# Nanobody mutations against a Mycetohabitans AMP-binding enzyme

The target is an AMP-binding enzyme from Mycetohabitans, possibly a single domain of it.

Target sequence: MDEIESCLATHPELTACAVVSSGSDGNTTITAFVVARDAPICPTDLSRFCYHRLARYMVPDQFRYLPDLPRTSTGKTHYQLLERQCDAKPD

Starting nanobody (both chains are numbered sequentially): QVQLQESGGGLVQPGGSLRLSCAASGSTSSIEWMGWYRQAPGKQRELVAAISRDGYILYADSVKGRFTISRDNAKNTVYLQMNSLKPEDTAVYYCTAIDYYYYREYWGQGTQVTVSS

Predicted structure:
């Protein structure tokens, strides 16, 4: 996941990202949560950005916007909350 | 398509209170985040508060302890209770919604909040 986050961190239209995986037993979905600098960008544009820079299996399956990165009480990215948002939502 | 309708803005004296409401209509079943941004003249737009469907809440540091966001999922409505208002809170407040099915961020037309004597 760090490689994917490092790739997205170079995107000029994003200010933050967090990448999570969800699912079980070989049915893993990679979701990239992103904070846009100004206006949201089309998920197709984000997918294309990743496709040109990452191996195919690392390209996120879906992109989701955040108003800001959720933080734990220690100030770190709240990955557990983001994982819940993947599991609880229909696509 | 989601439409957002804000209400509740206005003029208030310092120390006063206002309650903003924003109702979402249309294809609302996949809206994950609702909240408010604000923009004062000559300043960048900033996040004020946001709330997820599950009730996880984000506040800007400048409003913590004074503003309370809440959400009525049955009415697809988000509320912002603004207490202890300061002249620095003067801005246009925009309701926003983030949809995880259409991968879009929707914006209301904005409501003016003015805090002055």
């Amino acid at each position: 996941m760090d490689e994917i986050e490092s790739c997205l961190a170079t995107h000029p239209e994003l200010t933050a990202c967090a990448v999570v995986s969800s699912g079980s037993d070989g049915n893993t979905t990679i979701t990239a949560f992103v904070v846009a600098r100004d206006a949201p960008i089309c998920p197709t544009d984000l997918s294309r950005f990743c496709y040109h820079r990452l191996a195919r299996y690392m390209v996120p399956d879906q992109f989701r916007y955040l108003p800001d990165l959720p933080r734990t009480s220690t100030g770190k990215t709240h990955y557990q909350l983001l994982e819940r948002q993947c599991d609880a939502k229909p696509d | 398509q989601v439409q957002l309708q804000e209400s509740g803005g206005g003029l208030v004296q310092p120390g006063g209170s206002l309650r903003l409401s924003c109702a979402a209509s249309g294809s609302t079943s996949s809206i994950e985040w609702m909240g408010w941004y604000r923009q004062a003249p000559g300043k960048q737009r900033e996040l004020v508060a946001a709330i997820s469907r599950d009730g996880y809440i984000l506040y800007a540091d400048s409003v913590k302890g004074r503003f309370t966001i809440s959400r009525d999922n049955a009415k697809n409505t988000v509320y912002l209770q603004m207490n202890s208002l300061k002249p620095e809170d003067t801005a246009v407040y925009y309701c926003t919604a983030i949809d995880y099915y259409y991968y879009r961020e929707y914006w209301g037309q904005g409501t003016q909040v003015t805090v002055s004597s």

All structures and changes in binding described here are computed predictions, not measurements.

## 1. Y100D

Binder Tyr100, in CDR3, lies against target Phe33, Arg64 and Gln85, and hydrogen-bonds to Gln85 and the Tyr65 backbone. With Y100D in place, the binder is predicted to fall far short of the starting design, which remains the working design. No reliable bound arrangement emerges. A short carboxylate probably cannot replace the ring's broad contact, even with an arginine nearby.

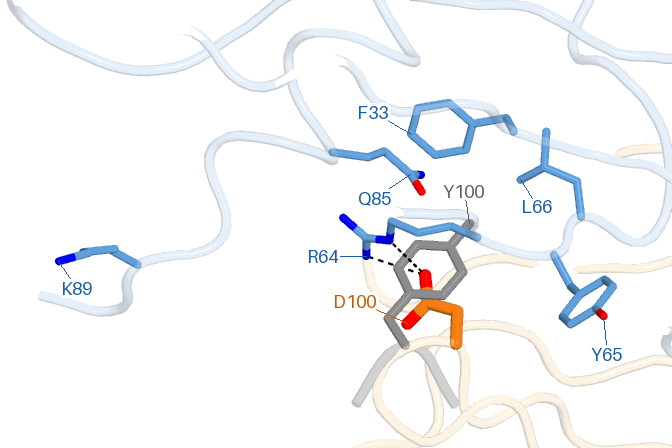
Y100D beside target Phe33, Arg64, Tyr65 and Gln85, with the old side chain gray, the new one orange and the target blue. Each close-up shows one of several predicted models, with close polar atoms joined by dashes; a bond that most other predictions lack is treated as absent in the text.

## 2. R104Y

Arg104, in CDR3, has no persistent contact with the target. Introducing R104Y should make binding weaker. The variant's placement is uncertain, and the contacts do not explain the loss.

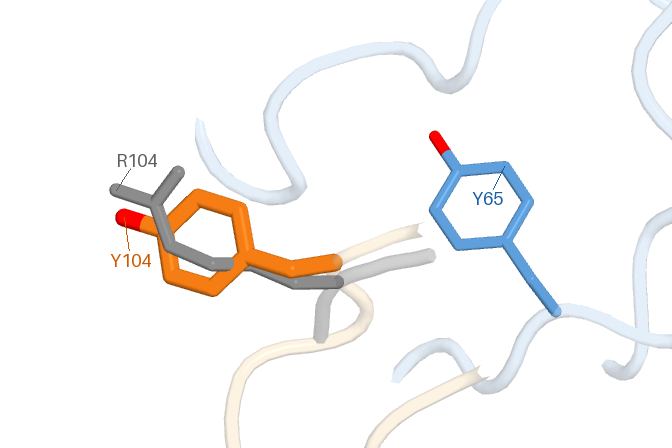
R104Y near target Tyr65.

## 3. Y101F

Tyr101, also in CDR3, likewise lacks a stable target contact. The Y101F variant's predicted grip is looser than before. Removing only a hydroxyl leaves the binding mode unresolved, for no evident structural reason.

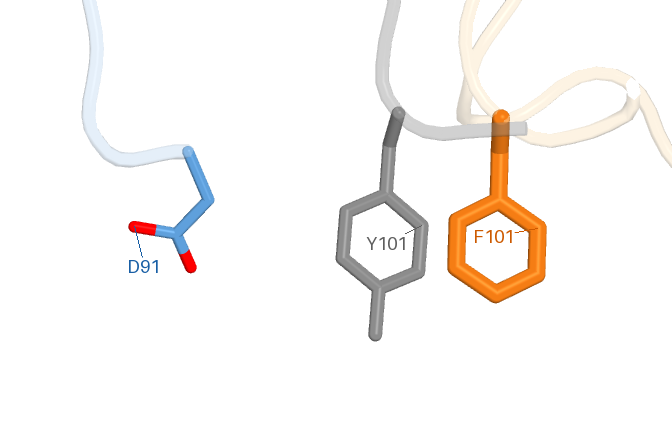
Y101F near target Asp91.

## 4. Y56N

In CDR2, Tyr56 rests against target Pro70, His78 and Leu81 and hydrogen-bonds to the Arg71 backbone. With Y56N, the binder is expected to underperform the working design badly. The model finds no dependable placement. Asparagine can form hydrogen bonds, but probably lacks the reach and surface to span this patch.

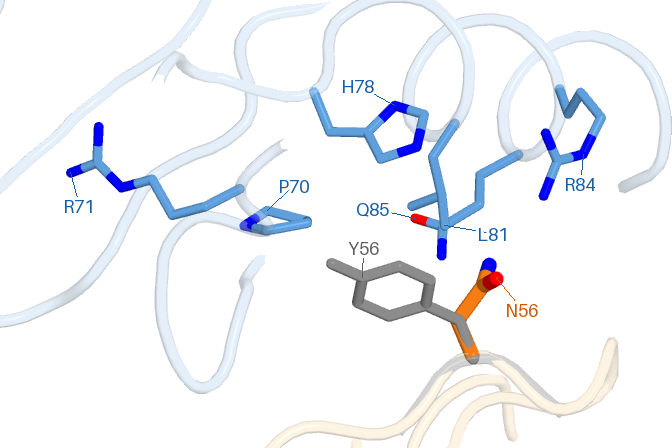
Y56N, laid onto the earlier design's pose, with target Pro70, Arg71, His78 and Leu81.

## 5. Y100H and Y103F

Binder Tyr100 sits among target Phe33, Arg64, Tyr65 and Gln85, while its CDR3 neighbor Tyr103 touches target Pro43 and Phe63. Adding Y100H and Y103F should make binding tighter, and this variant becomes the working design.

His100 keeps the ring contacts and the bond to the Tyr65 backbone, loses the hydrogen bond to Gln85, and bonds to Arg64 through its own backbone. Phe103 retains its partners and also reaches target Val34, Leu46, Arg64 and Tyr65. Binder Glu105 shifts from target Pro40 to Tyr65. Without a hydroxyl, ring 103 may settle deeper into a largely nonpolar pocket, although this variant cannot separate the two mutations.

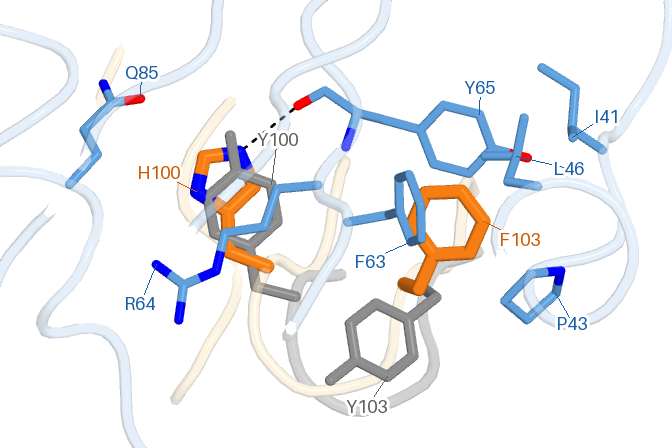
Y100H and Y103F with target Pro43, Leu46, Phe63, Arg64, Tyr65 and Gln85.

## 6. Y102W

Tyr102, in CDR3, leans on target Pro90. The Y102W variant's computed grip is far looser than the working design's. Trp102 finds no lasting partner. Binder Trp33 loses a hydrogen bond to target Gln85, His100 leaves that same residue, and Glu105 leaves target Tyr65. The larger indole may displace the loop.

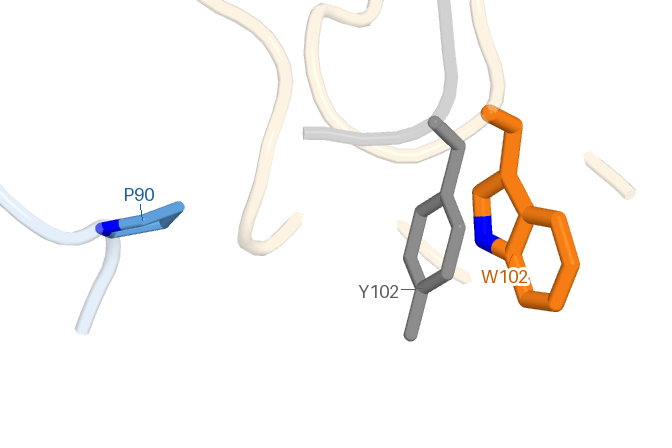
Y102W beside target Pro90.

## 7. I98V and F103Q

In CDR3, Ile98 covers target Tyr65, Leu66 and Pro67, and Phe103 fills the pocket around target Leu46 and Phe63. With I98V and F103Q, the binder is predicted to underperform the working design. Val98 retains only Tyr65, while Gln103 merely grazes Pro43, Phe63 and Tyr65. Binder Arg45 loses its bond to the target Asp38 backbone, and Glu105 returns to target Pro40. Both mutations remove nonpolar surface, so either could be responsible.

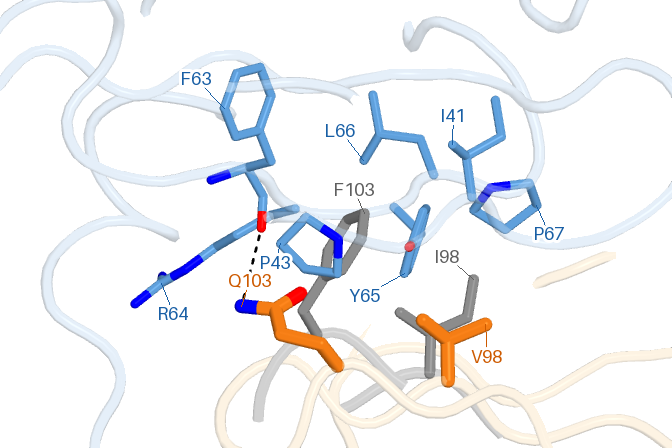
I98V and F103Q with target Pro43, Phe63, Tyr65, Leu66 and Pro67.

## 8. E32K and D54E

Glu32, in CDR1, touches and hydrogen-bonds to target Gln85, while Asp54, in CDR2, brushes target Arg84. Adding E32K and D54E should make binding much weaker. No well-defined complex results. Reversing a charge near Arg84 may be unfavorable, but the longer acid at 54 could also contribute.

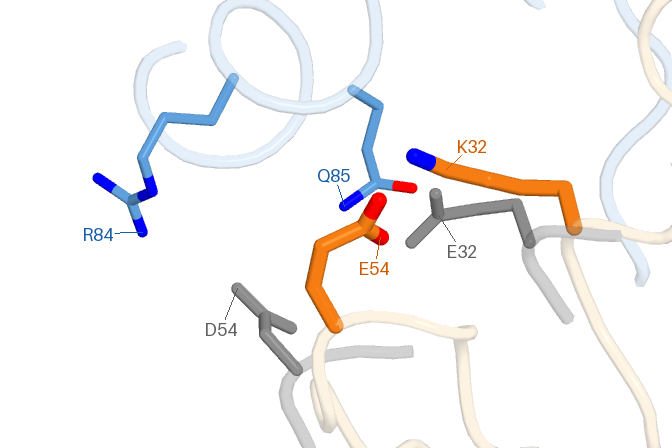
E32K and D54E with target Arg84 and Gln85.

## 9. E105F

Glu105, in CDR3, lies against target Tyr65. The E105F variant's predicted grip is much tighter than before, and it becomes the working design, retaining His100 and Phe103.

Phe105 contacts both Tyr65 and target Ala39. Binder Trp107, in the framework, gains a hydrogen bond to the Ala39 backbone, and Tyr101 reaches target Ala88, while Arg45 loses its bond to the target Asp38 backbone. A phenyl ring probably suits the aromatic and methyl surfaces here better than a carboxylate, which is costly to shield from water.

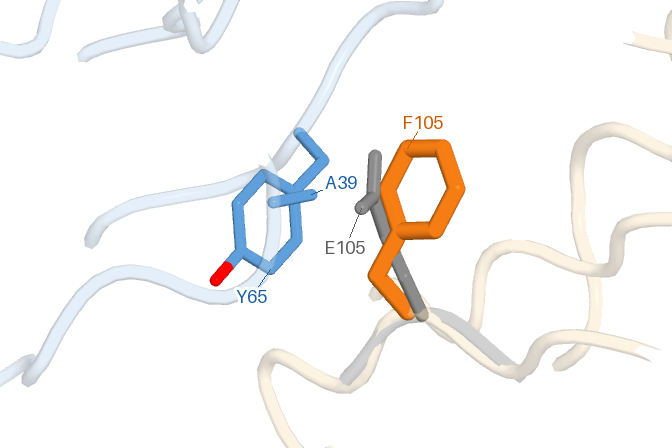
E105F with target Ala39 and Tyr65.

## 10. Y56H and F105Y

Binder Tyr56 spans target Pro70, Arg71, His78 and Leu81, and Phe105 touches target Ala39 and Tyr65. With Y56H and F105Y, the binder is expected to bind less well than the working design. His56 keeps only Leu81, and Tyr105 only Tyr65. Binder Ile98 loses target Leu66, and Trp107 loses its bond to Ala39. The smaller ring at 56 and the added hydroxyl at 105 are both plausible causes.

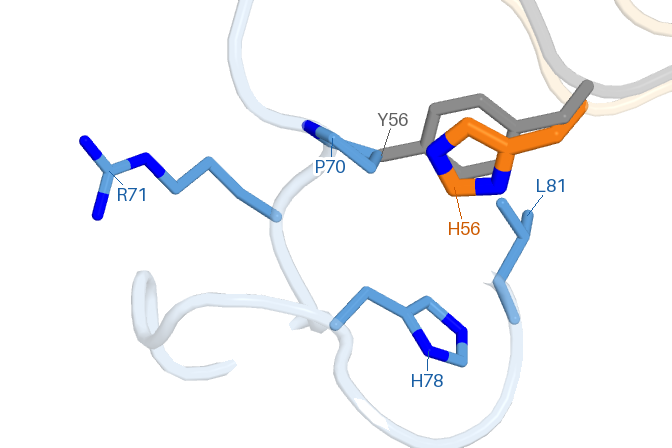
Y56H with target Pro70, Arg71, His78 and Leu81.

## 11. Y56L

Binder Tyr56 combines ring contacts with a hydrogen bond to the target Arg71 backbone. Introducing Y56L should weaken binding greatly. The model cannot position the variant reliably. Taken with the asparagine and histidine variants, this suggests that neither polarity nor hydrophobicity alone replaces tyrosine's long, hydroxyl-tipped ring.

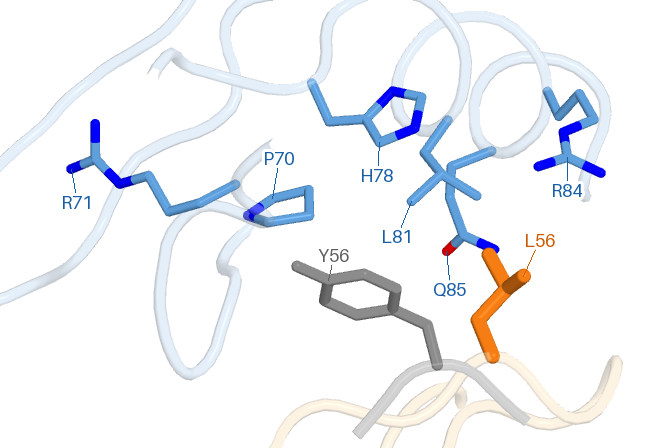
Y56L with target Pro70, Arg71, His78 and Leu81.

## 12. S52P and I98N

Ser52, in CDR2, lightly touches target Gln85, and Ile98 covers target Tyr65 to Pro67. The S52P and I98N variant's modelled grip is far looser than before. Its orientation on the target is uncertain. Proline may distort CDR2, and asparagine would bring an amide to a nonpolar surface, but their effects cannot be separated.

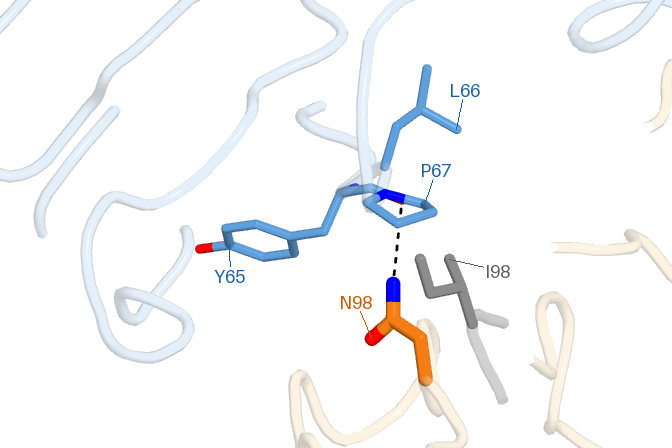
I98N with target Tyr65, Leu66 and Pro67.

## 13. S30Y and Y101D

Ser30, in CDR1, skims target Lys89 and Pro90, while binder Tyr101 now lies along target Ala88, Lys89 and Pro90. With S30Y and Y101D, the binder is predicted to fall well below the working design.

Tyr30 meets Pro90, but Asp101 holds no stable contact. Binder Ser29 releases target Asp91, and Trp33 loses its bond to target Gln85. New contacts from binder His100 to the Ala88 backbone and from Phe105 to target Pro40 evidently do not compensate. Either mutation may unsettle the target's C-terminal tail.

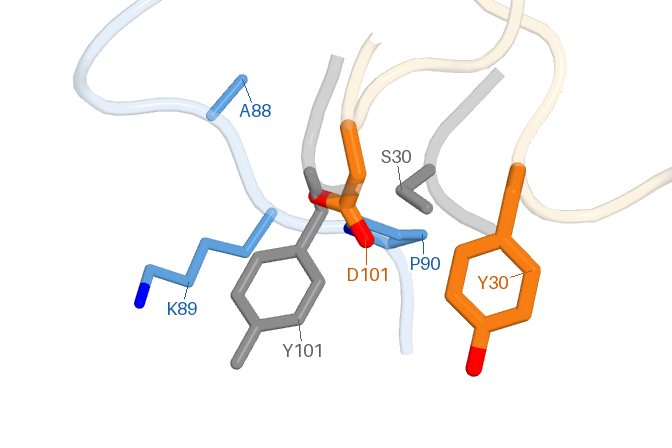
S30Y and Y101D with target Ala88, Lys89 and Pro90.

## 14. A50E

Ala50, in CDR2, sits against target Pro67, as do binder Trp33, Leu47, Leu58 and Ile98. Adding A50E should make binding far weaker. No trustworthy complex is obtained. Glutamate probably crowds this nonpolar cradle and buries a charge within it.

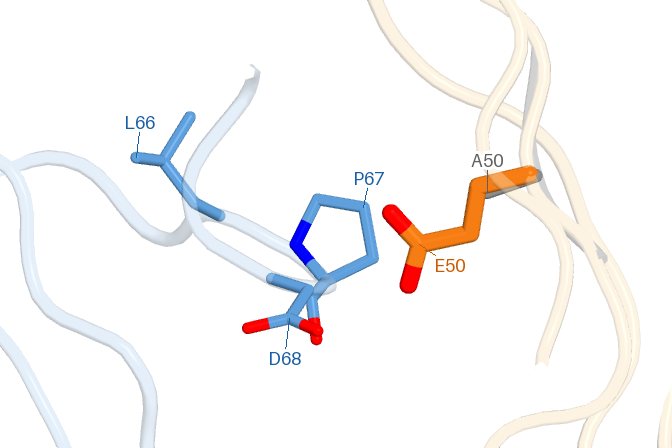
A50E, laid onto the earlier design's pose, with target Leu66, Pro67 and Asp68.

## 15. Y56E and Y102L

Binder Tyr56 occupies the target patch around Pro70 and Leu81, and Tyr102 rests on target Pro90. The Y56E and Y102L variant's expected grip is much looser than before. Its binding mode is unresolved. Each mutation removes an aromatic ring from a proline, a commonly favorable pairing, so both may contribute.

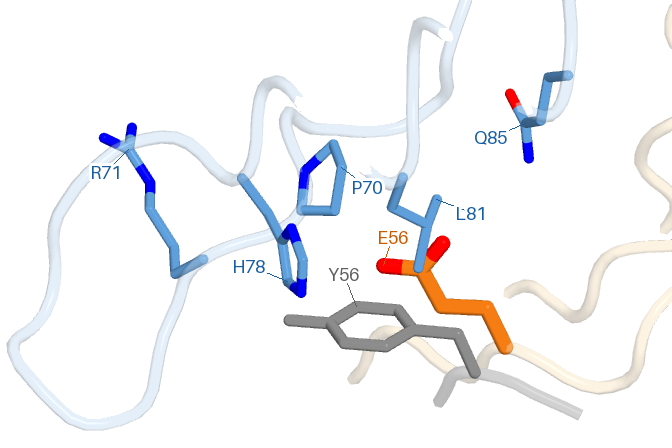
Y56E with target Pro70, Arg71, His78 and Leu81.

## 16. R104G

Binder Arg104 makes only glancing contact with target Tyr65. With R104G, the binder is predicted to underperform the working design by a wide margin. Gly104 still grazes Tyr65, but binder Ser29 loses target Asp91 and Tyr101 loses target Ala88. These distant changes suggest that arginine supports the shape of CDR3, which would also account for the R104Y result.

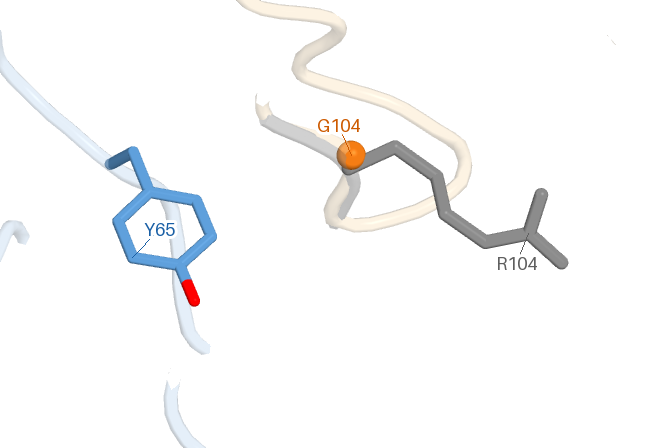
R104G near target Tyr65.

## 17. F103Y

Binder Phe103 contacts target Val34, Pro43, Leu46, Phe63, Arg64 and Tyr65. Restoring tyrosine with F103Y should make binding much weaker.

Tyr103 gains a hydrogen bond to the target Ile41 backbone but loses Val34 and Leu46. Binder Phe105 gains target Pro40, while His100 loses target Phe33 and Ser29 loses target Asp91. This variant isolates the preference for phenylalanine: the hydroxyl appears to keep the ring from the pocket's nonpolar interior, at a cost the new bond does not repay.

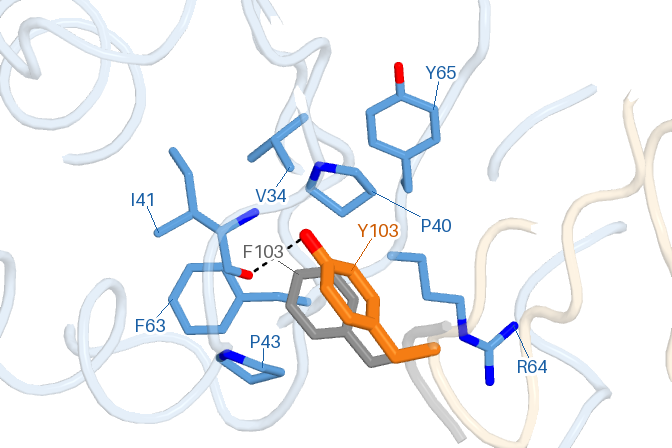
F103Y with target Val34, Ile41, Pro43, Phe63 and Tyr65.

## 18. L58P and R104L

Leu58, at the edge of CDR2, touches target Pro67 and Asp68, and binder Arg104 brushes target Tyr65. The L58P and R104L variant's computed grip is far looser than before. It has no dependable placement. Proline may disrupt the binder's backbone, while leucine may fail to supply arginine's inferred support of CDR3.

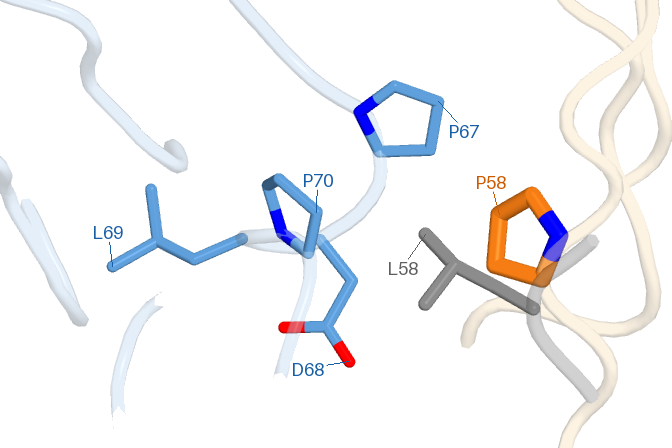
L58P with target Pro67, Asp68, Leu69 and Pro70.

## 19. I98L

Binder Ile98 lies across target Tyr65, Leu66 and Pro67. With I98L, the binder is predicted to perform far below the working design. Leu98 keeps the same partners, yet binder Phe105 and Trp107 both lose target Ala39. Moving the side-chain branch may shift these neighbors, suggesting that shape matters here as well as hydrophobicity.

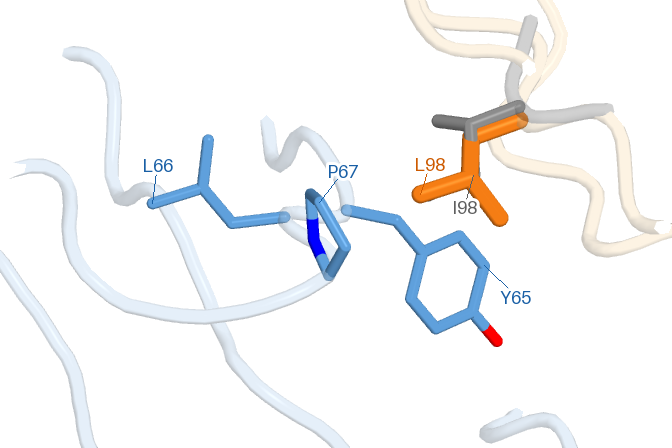
I98L with target Tyr65, Leu66 and Pro67.

## The final design

The best design is variant 9, which carries Y100H, Y103F and E105F. It is predicted to bind far better than the starting nanobody, through a confidently modelled interface.

Final sequence: QVQLQESGGGLVQPGGSLRLSCAASGSTSSIEWMGWYRQAPGKQRELVAAISRDGYILYADSVKGRFTISRDNAKNTVYLQMNSLKPEDTAVYYCTAIDHYYFRFYWGQGTQVTVSS

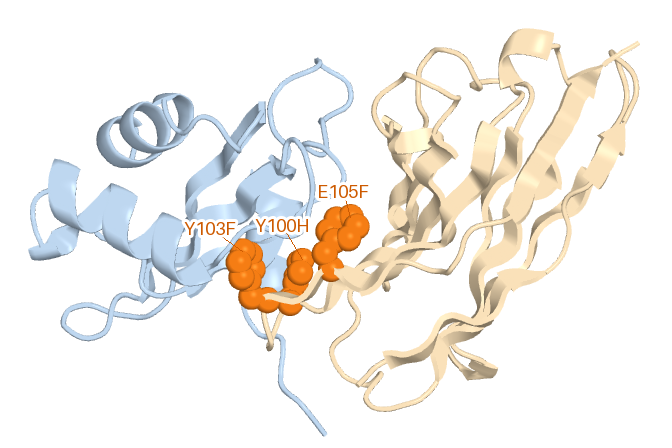
The final complex, with the target pale blue, the binder pale orange and the side chains that differ from the start as orange spheres.

## What the target wants from a binder

The predictions favor close nonpolar cover of the target's Phe63 to Pro67 stretch and its surroundings. This means phenylalanine at binder position 103, reaching target Val34 and Leu46, and phenylalanine at 105, against target Ala39 and Tyr65. Position 100 accommodates histidine or tyrosine beside target Phe33 and Arg64. Target Pro67 is best cradled by binder Ile98 and the small Ala50, together with Trp33, Leu47 and Leu58.

At the edges, the predictions favor binder Tyr56, for its ring and its bond to the target Arg71 backbone, and tyrosines at 101 and 102 along the target's tail. Binder Arg104 is worth keeping despite its slight contact. Binder Glu32 bonds to target Gln85, and Asp54 forms a salt bridge with target Arg84 in the final model, though neither is tested alone.

The predictions disfavor acidic residues at binder positions 50, 100 and 105, polar groups at 103, shorter side chains at 56 and extra bulk at 102. Even changes as conservative as I98L and F103Y are expected to cost much of the fit.